Researcher: Which surface does this antibody Fv cover on its target, an HMA domain-containing protein from Bacteroidota?

The target sequence is: MIEVFKTNVSARHHARLLLARIHHTFSDYRATFDLDDCDRILRVEHPSGFIPPAGLIALVRAAGFEAEVLPDDV

The starting antibody is: VH: EVQLVQSGAEVKKPGSSVKVSCKASGGTFRDYNISWVRQAPGQGLEWMGGIISLTGKINYAQKFQGRVTITADESTSTAYMELSSLRSEDTAVYYCARLDFFLLLFGSWGQGTLVTVSS VL: NFMLTQPHSVSESPGKTVTISCTRSSGSIDLDLIYWYQQRPGSAPTTVIYRYDKLPSGVPDRFSGSIDSSSNSASLTISGLKTEDEADYYCQSWGDSPATWVFGGGTKLTVL

A model of the two together, with the target as the first chain:
């Protein structure tokens, strides 16, 4: 499964710290940021299962940023 | 293990200010968010505000905006909450609480600080 | 802006099972994590459930958490009730900003 989030993460070092925390908390997830995108995209893959959004949203918000689920057809 | 130790009880007069400290032990300061929650006698829990240690961002509950100031000292792993223009309805136990930012797995609460506002 | 609604009180006998509800008034419960706190009289709150259904170290596994998307609610379930479980219980979720917390009104559990 793939989930895509709009974020307000802009600094590369914040994105790096968030990715480390995401991979620690959700060890089966693969996450990347596209900070060049106007929506500062967080993309998360879970090859073998589902991606409930609440944990990822909470983790990004706990860092002081915002995340919202983007529809696949954006 | 992480422990949160708060400053001692205080008795204050109306119109004054109080500053409560919350010292955290264990872990890296940037791995934790600190929130302040109060509880008036016989009442429920009420969030006042918090600090996000990773960015230093501070958020206040709208009810307390303008009267509460939250600060932190990373070198001593201590958070502070100052409430100004005290009134009798500010009599409460004030708690700090910690959310492990890294895993979102475990919260710790301080022992509480009783603040009594009386004339 | 939303509210978390809990029953004011619940009671049950030792050895039985109790469920405490927490209903979210607006926005999906699936998008904002639920936490549960226990507070014994005269004591600080302690976390008994985090991230909907997870137990912190040292919390007995007779405590469990769940959510129901269709009713937009969370539940704390305590099986094998003990007199030491007599306490106030609060649910909590995230508000409109990243660090904003919203508490339920609390539920007094009496173990008779």
């Amino acid at each position: 499964m793939i989930e895509v989030f709009k974020t307000n993460v802009s600094a590369r070092h914040h994105a790096r710290l968030l990715l480390a925390r995401i991979h620690h908390t959700f060890s089966d997830y693969r996450a990347t940021f596209d900070l060049d995108d106007c929506d500062r995209i967080l993309r998360v893959e879970h090859p073998s299962g589902f991606i409930p959004p609440a944990g990822l949203i909470a983790l990004v918000r706990a860092a002081g940023f915002e995340a919202e689920v983007l529809p696949d057809d954006v | 293990e992480v422990q949160l130790v708060q400053s001692g009880a205080e008795v204050k007069k109306p119109g004054s200010s109080v500053k409560v400290s919350c010292k955290a032990s264990g872990g890296t300061f940037r791995d934790y968010n600190i929130s302040w929650v109060r509880q008036a006698p016989g009442q429920g829990l009420e969030w006042m505000g918090g600090i996000i240690s990773l960015t230093g961002k501070i958020n206040y509950a709208q009810k307390f905006q303008g009267r509460v100031t939250i600060t932190a000292d990373e070198s001593t792993s201590t958070a502070y909450m100052e409430l100004s223009s005290l009134r009798s309805e500010d009599t409460a136990v004030y708690y700090c609480a910690r959310l492990d930012f890294f895993l979102l797995l475990f919260g710790s609460w301080g022992q509480g600080t009783l603040v009594t506002v009386s004339s | 802006n939303f509210m978390l609604t809990q029953p004011h009180s619940v009671s049950e006998s030792p050895g039985k099972t109790v469920t405490i509800s927490c209903t979210r008034s607006s926005g999906s419960i699936d998008l904002d994590l639920i936490y549960w706190y226990q507070q014994r009289p005269g004591s600080a709150p302690t976390t008994v459930i985090y991230r909907y259904d997870k137990l912190p170290s040292g919390v007995p596994d007779r405590f469990s958490g769940s959510i129901d998307s269709s009713s937009n609610s969370a539940s704390l379930t305590i099986s094998g009730l003990k007199t030491e479980d007599e306490a106030d219980y609060y649910c909590q979720s995230w508000g409109d900003s990243p660090a904003t917390w919203v508490f339920g009104g609390g539920t007094k559990l009496t173990v008779l």

Modeller: It covers a mostly helical face, including the target's R21, H24 and T25 and the stretch from P53 to E66. Small residues such as A54, A58, A62, A63 and G64 offer shallow surfaces for packing, while R21 and R61 form salt bridges with the antibody. Numbering runs sequentially along each chain, without an antibody scheme. Every structure and outcome here is a prediction, with no measurement behind it.

Researcher: In the first round, does light-chain D30→E reduce affinity for the target?

Modeller: No, predicted affinity seems steady. This CDR-L1 residue only grazes target P53 and A54, whether as aspartate or as the longer glutamate. The parent sequence, meaning the best design so far, keeps D30.

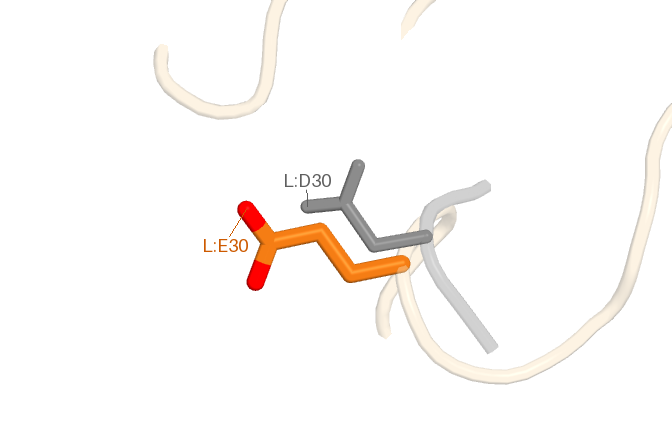
Light-chain D30→E has no target residue near enough to draw; close-ups show the old side chain in gray, the new one in orange and target residues in blue. Throughout, dashed lines are the polar contacts of just the one model drawn; a bond that most other predictions lack is treated as absent in the text.

Researcher: Which direction does binding move with light-chain Y52→L?

Modeller: Sharply downward, by prediction. The CDR-L2 tyrosine rests against target A54, while the leucine variant cannot be placed reliably. A broad ring may cover that small alanine better than a branched chain can. Y52 stays.

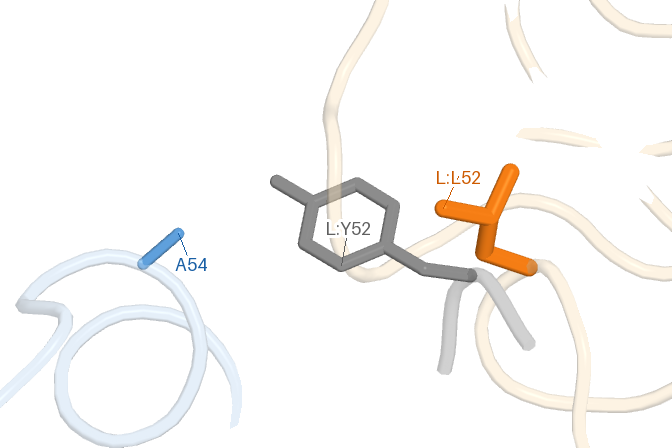
Light-chain Y52→L beside target A54.

Researcher: Estimate whether heavy-chain F101→I improves, impairs or maintains binding.

Modeller: It likely maintains predicted binding. In CDR-H3, phenylalanine meets target R21, A62 and A63, and isoleucine retains only R21. The salt bridge from heavy-chain D31 to target R21 also goes, as does the contact of light-chain W94 with target A62. The contacts do not explain why these losses cost so little. F101 remains.

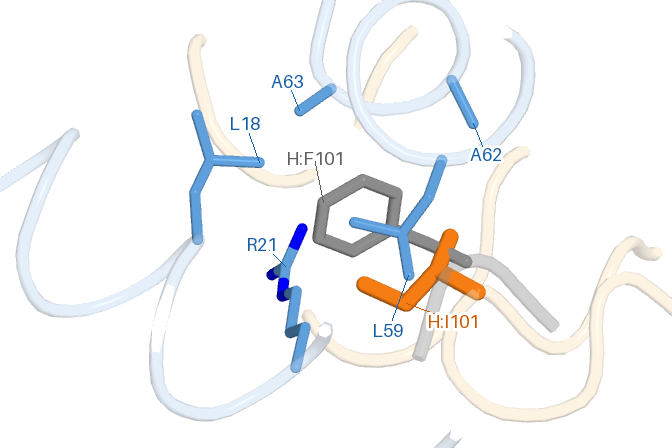
Heavy-chain F101→I among target L18, R21, L59, A62 and A63.

Researcher: Is heavy-chain L104→K an improvement or a regression over the parent sequence?

Modeller: A regression in modelled binding. This CDR-H3 leucine lies against target A58 and L59, and with lysine the arrangement becomes uncertain. A charge is probably costly to bury against such a nonpolar patch, so L104 is kept.

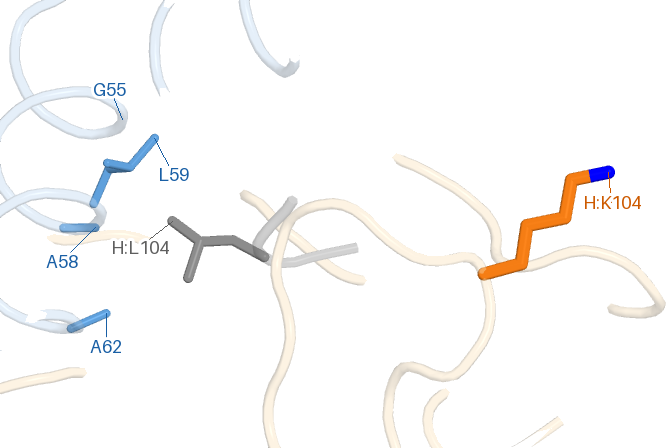
Heavy-chain L104→K, overlaid on the parent sequence's pose, with target G55, A58, L59 and A62.

Researcher: If the heavy-chain L103→Q variant were made, would it lose grip?

Modeller: No, its grip is expected to stay the same. Neither side chain makes a lasting target contact from this CDR-H3 position, which may be why polarity is tolerated. The replacement is not carried forward.

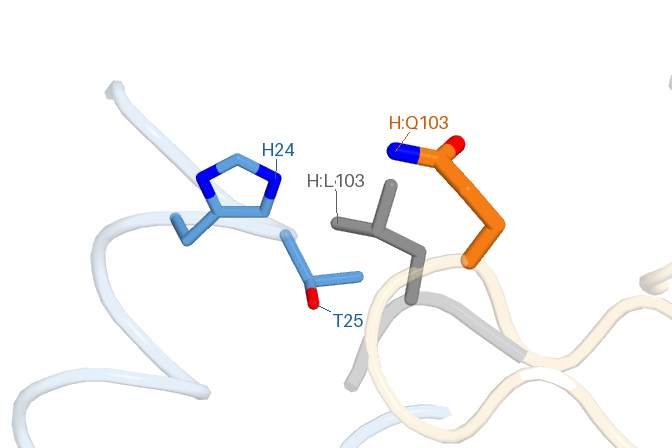
Heavy-chain L103→Q near target H24 and T25.

Researcher: Does heavy-chain L54→Q reduce affinity?

Modeller: Yes, computed affinity seems to decrease. The CDR-H2 leucine sits against target A63, whereas the glutamine variant has no dependable placement. A polar amide may be a poor partner for alanine's methyl group. L54 stays.

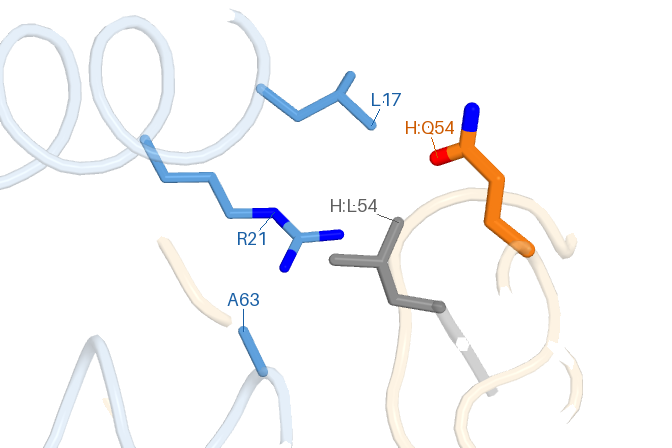
Heavy-chain L54→Q with target L17, R21 and A63.

Researcher: Which way does binding move with light-chain P98→W?

Modeller: Nowhere; the prediction stays flat. The CDR-L3 proline touches target G64 and E66. Tryptophan keeps both, reaches target R61 and hydrogen-bonds to E66 through its own backbone. Heavy-chain K57 gains a hydrogen bond to the target's G64 backbone, while heavy-chain L104 leaves target A58. The extra contacts bring no clear benefit, and P98 remains.

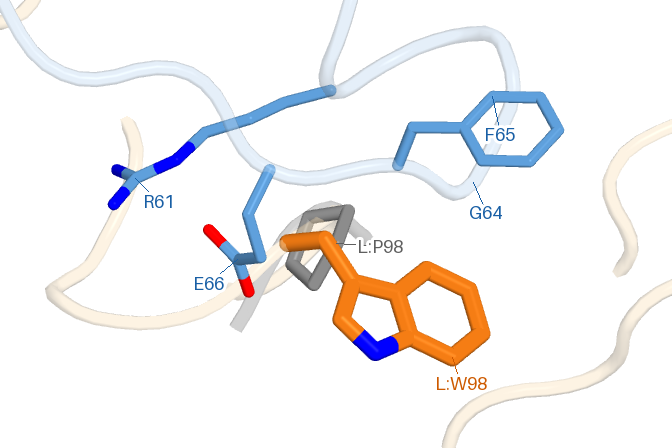
Light-chain P98→W beside target R61, G64, F65 and E66.

Researcher: Would heavy-chain L54→P improve, impair or maintain binding?

Modeller: It is predicted to maintain it. Proline gives up leucine's contact with target A63 and only brushes R21, and heavy-chain L104 loses target A58. Since proline is tolerated and glutamine is not, nonpolar character may matter more here than that particular contact. The parent sequence is unchanged.

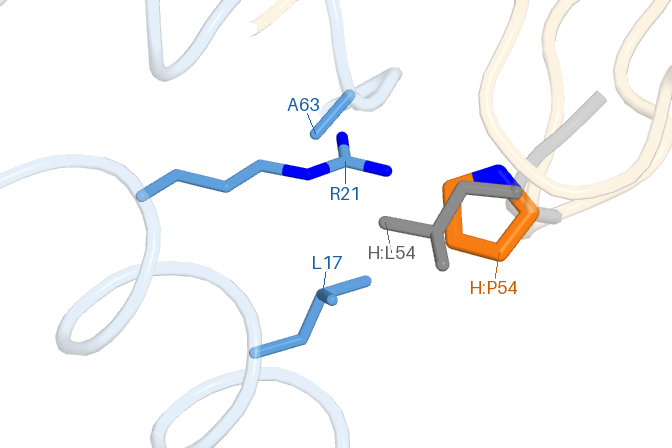
Heavy-chain L54→P with target L17, R21 and A63.

Researcher: In terms of binding, is heavy-chain F102→Y an improvement or a regression?

Modeller: Neither; it is predicted to perform on par. Both CDR-H3 rings lie against target R21 and H24, and both residues make a backbone hydrogen bond to target T25. The added hydroxyl appears to contribute little, so F102 stays.

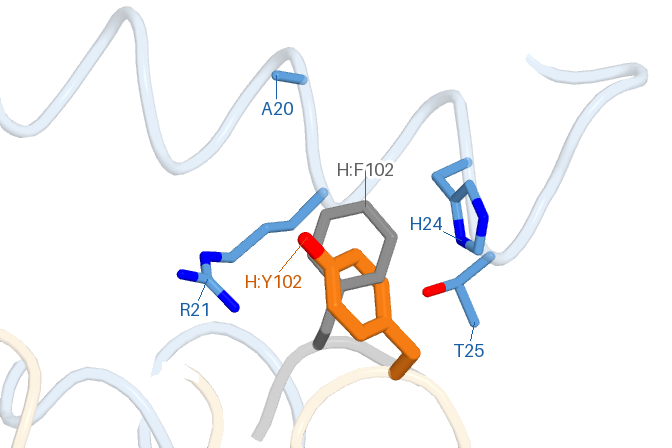
Heavy-chain F102→Y alongside target A20, R21, H24 and T25.

Researcher: Would the antibody lose grip with heavy-chain I52→Q?

Modeller: No, its modelled grip stays about the same. Glutamine covers target A63 and G64 from CDR-H2, as isoleucine does. Heavy-chain T55 gains a hydrogen bond to the target's A63 backbone, and heavy-chain K57 both touches target G64 and bonds to its backbone. The cost of burying an amide might offset these gains. I52 is retained.

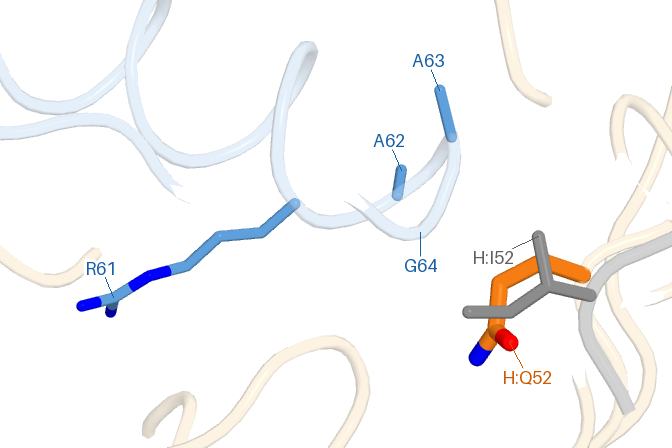
Heavy-chain I52→Q near target R61, A62, A63 and G64.

Researcher: Does heavy-chain L99→F reduce affinity?

Modeller: No, predicted affinity seems to increase. Leucine makes no consistent target contact from this CDR-H3 position, but phenylalanine reaches target A62, plausibly filling a gap above the small side chain. Heavy-chain L104 trades target A58 for T25, light-chain P98 meets target F65, and light-chain A99 forms a backbone-to-backbone hydrogen bond with target R61. F99 enters the parent sequence.

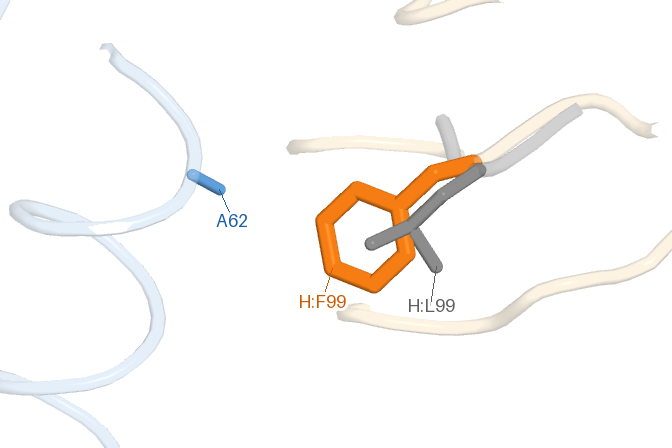
Heavy-chain L99→F beside target A62.

Researcher: Which direction does binding move with heavy-chain N33→F?

Modeller: Upward, as computed. In CDR-H1, asparagine's hydrogen bond to the target's A62 backbone gives way to a ring resting on that alanine. Heavy-chain I52 also reaches target A62, heavy-chain L54 meets target H14, and heavy-chain T55 bonds to the target's A63 backbone. Heavy-chain F101 loses target A63, and the previous round's light-chain gains disappear. Enclosing the alanine in nonpolar groups seems worth the exchange, and F33 is carried forward.

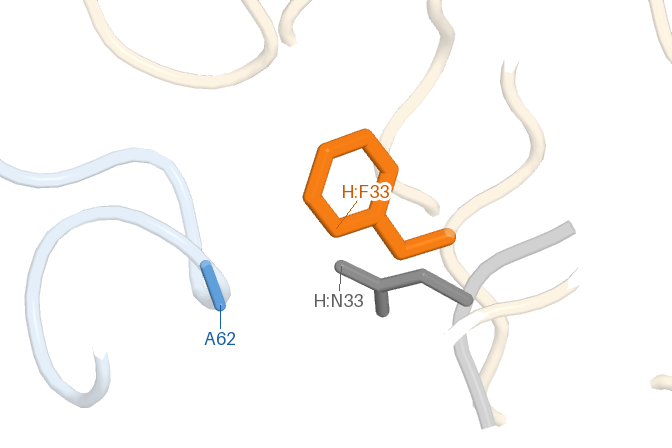
Heavy-chain N33→F beside target A62.

Researcher: What is your estimate for heavy-chain K57→T?

Modeller: It likely improves predicted binding. Both side chains merely skim target G64 from CDR-H2, and light-chain W94 loses its contact with target A62, so the contacts leave this gain unexplained. T57 joins the parent sequence.

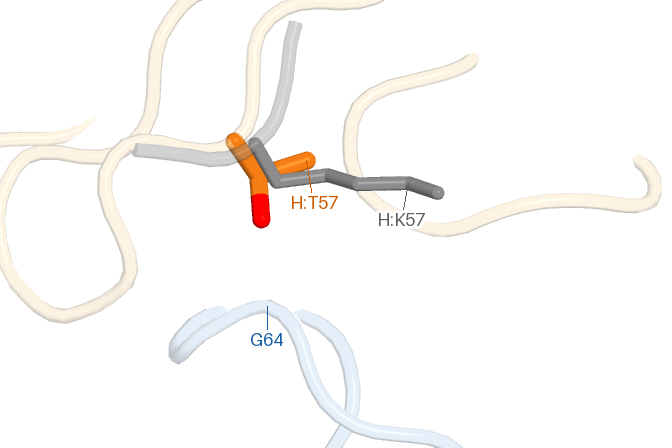
Heavy-chain K57→T near target G64.

Researcher: Is heavy-chain L54→S an improvement or a regression over that parent sequence?

Modeller: A large predicted regression. Leucine by now nestles against target H14, L17 and A63, while the serine variant settles into no trustworthy arrangement. Together with glutamine and proline, this suggests that the patch disfavors polar side chains. L54 stays.

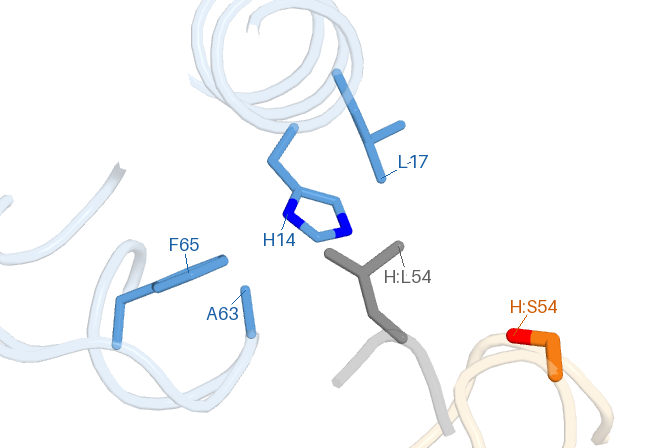
Heavy-chain L54→S, overlaid on the parent sequence's pose, with target H14, L17, A63 and F65.

Researcher: If the light-chain D32→N variant were made, would it lose grip?

Modeller: Yes, its grip is expected to loosen greatly. The CDR-L1 aspartate forms a salt bridge with target R61, and how the asparagine variant sits is unclear. Asparagine is similar in size but neutral, which points to the charge as the important feature. D32 is kept.

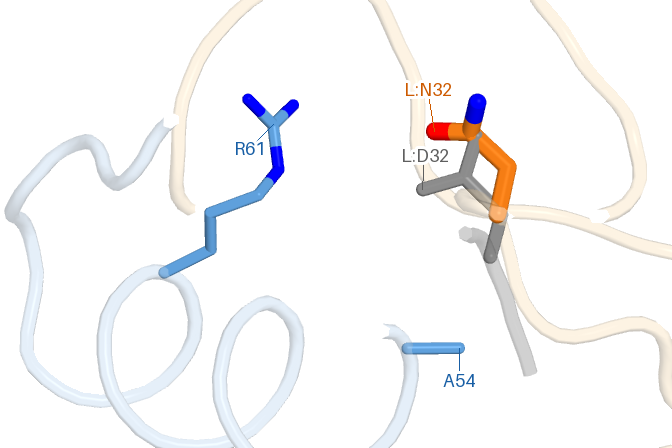
Light-chain D32→N with target A54 and R61.

Researcher: Does heavy-chain F33→N, restoring the starting residue, reduce affinity?

Modeller: Yes, modelled affinity falls steeply. Asparagine recovers its hydrogen bond to the target's A62 backbone, and some neighboring contacts return, including heavy-chain F101 with target A63. However, the ring and heavy-chain I52 no longer cover target A62, and heavy-chain T55 loses its hold on target A63 and G64. Packing again appears more valuable than this hydrogen bond, so F33 remains.

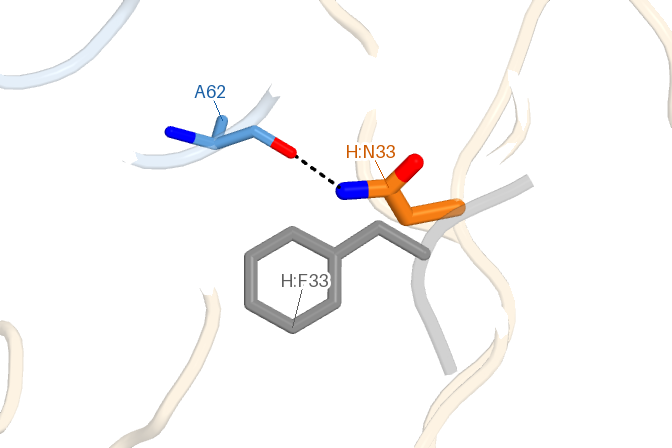
Heavy-chain F33→N beside target A62.

Researcher: Which way does binding move with heavy-chain F102→L?

Modeller: Far downward, in the prediction. Leucine still touches target H24, but the backbone hydrogen bond to target T25 is gone. Tyrosine preserves that bond in the earlier round, so an aromatic ring may hold the loop where the bond can form. F102 stays.

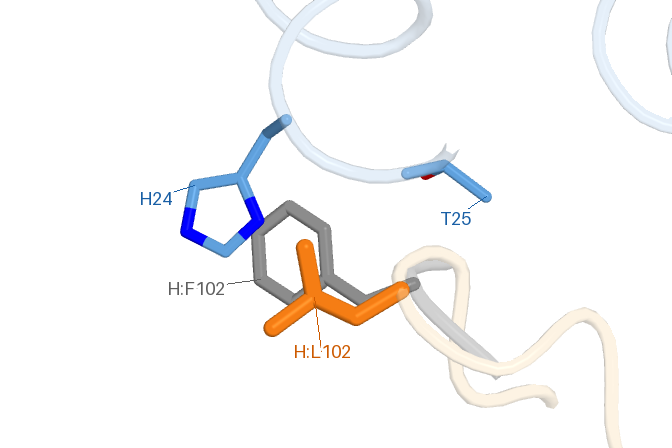
Heavy-chain F102→L alongside target H24 and T25.

Researcher: Estimate whether light-chain W94→H improves, impairs or maintains binding.

Modeller: It is predicted to impair binding severely. The CDR-L3 tryptophan covers target A58, whereas histidine meets target R61 and A62. Heavy-chain D31 and F101 gain contacts, but heavy-chain F33 and I52 both lose target A62, and the latter also loses target G64. The larger ring may support the fit of both chains. W94 is retained.

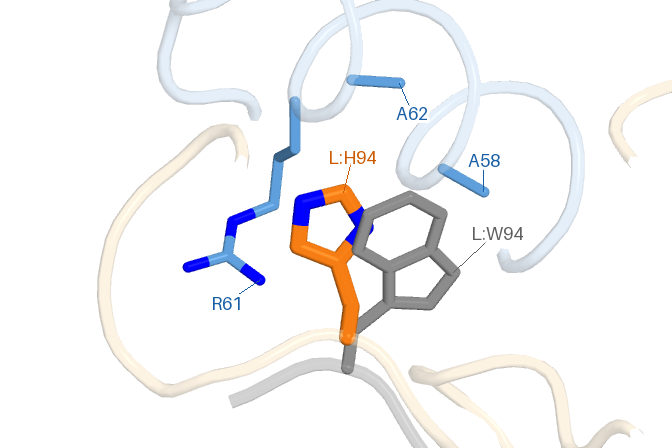
Light-chain W94→H among target A58, R61 and A62.

Researcher: Which design is best overall?

Modeller: The one carrying heavy-chain N33→F/K57→T/L99→F. Its predicted binding is far better than that of the starting antibody, with moderate confidence in the modelled interface.

Its sequence is: VH: EVQLVQSGAEVKKPGSSVKVSCKASGGTFRDYFISWVRQAPGQGLEWMGGIISLTGTINYAQKFQGRVTITADESTSTAYMELSSLRSEDTAVYYCARFDFFLLLFGSWGQGTLVTVSS VL: NFMLTQPHSVSESPGKTVTISCTRSSGSIDLDLIYWYQQRPGSAPTTVIYRYDKLPSGVPDRFSGSIDSSSNSASLTISGLKTEDEADYYCQSWGDSPATWVFGGGTKLTVL

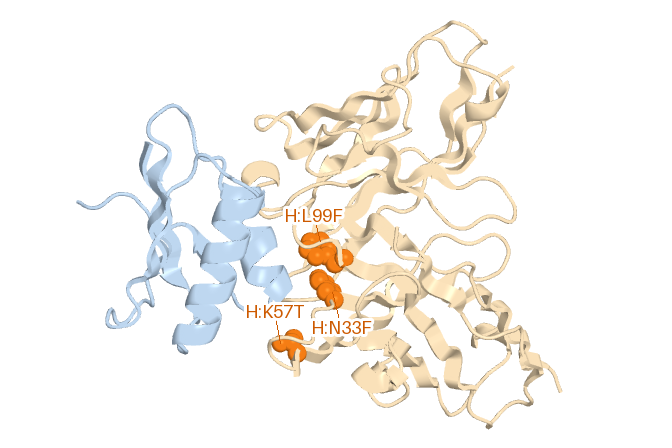
The whole final complex, with the target in pale blue, the antibody in pale orange and the side chains of heavy-chain N33→F/K57→T/L99→F as orange spheres.

Researcher: What does this target want from a binder?

Modeller: The predictions favor broad rings over its small alanines: heavy-chain F33 and F99 on target A62, light-chain W94 on target A58, and light-chain Y52 on target A54. They also favor a negative charge at light-chain 32 facing target R61, an aromatic residue at heavy-chain 102 by target H24 and T25, and nonpolar side chains at heavy-chain 54 and 104. Threonine is preferred to lysine at heavy-chain 57, for no evident reason.

Light-chain 30 and 98 and heavy-chain 52, 101 and 103 each tolerate the replacement tried, without benefit even where contacts are added. The predictions argue against shrinking or removing the key rings, neutralizing light-chain D32, putting a polar residue at heavy-chain 54, or introducing lysine at heavy-chain 104.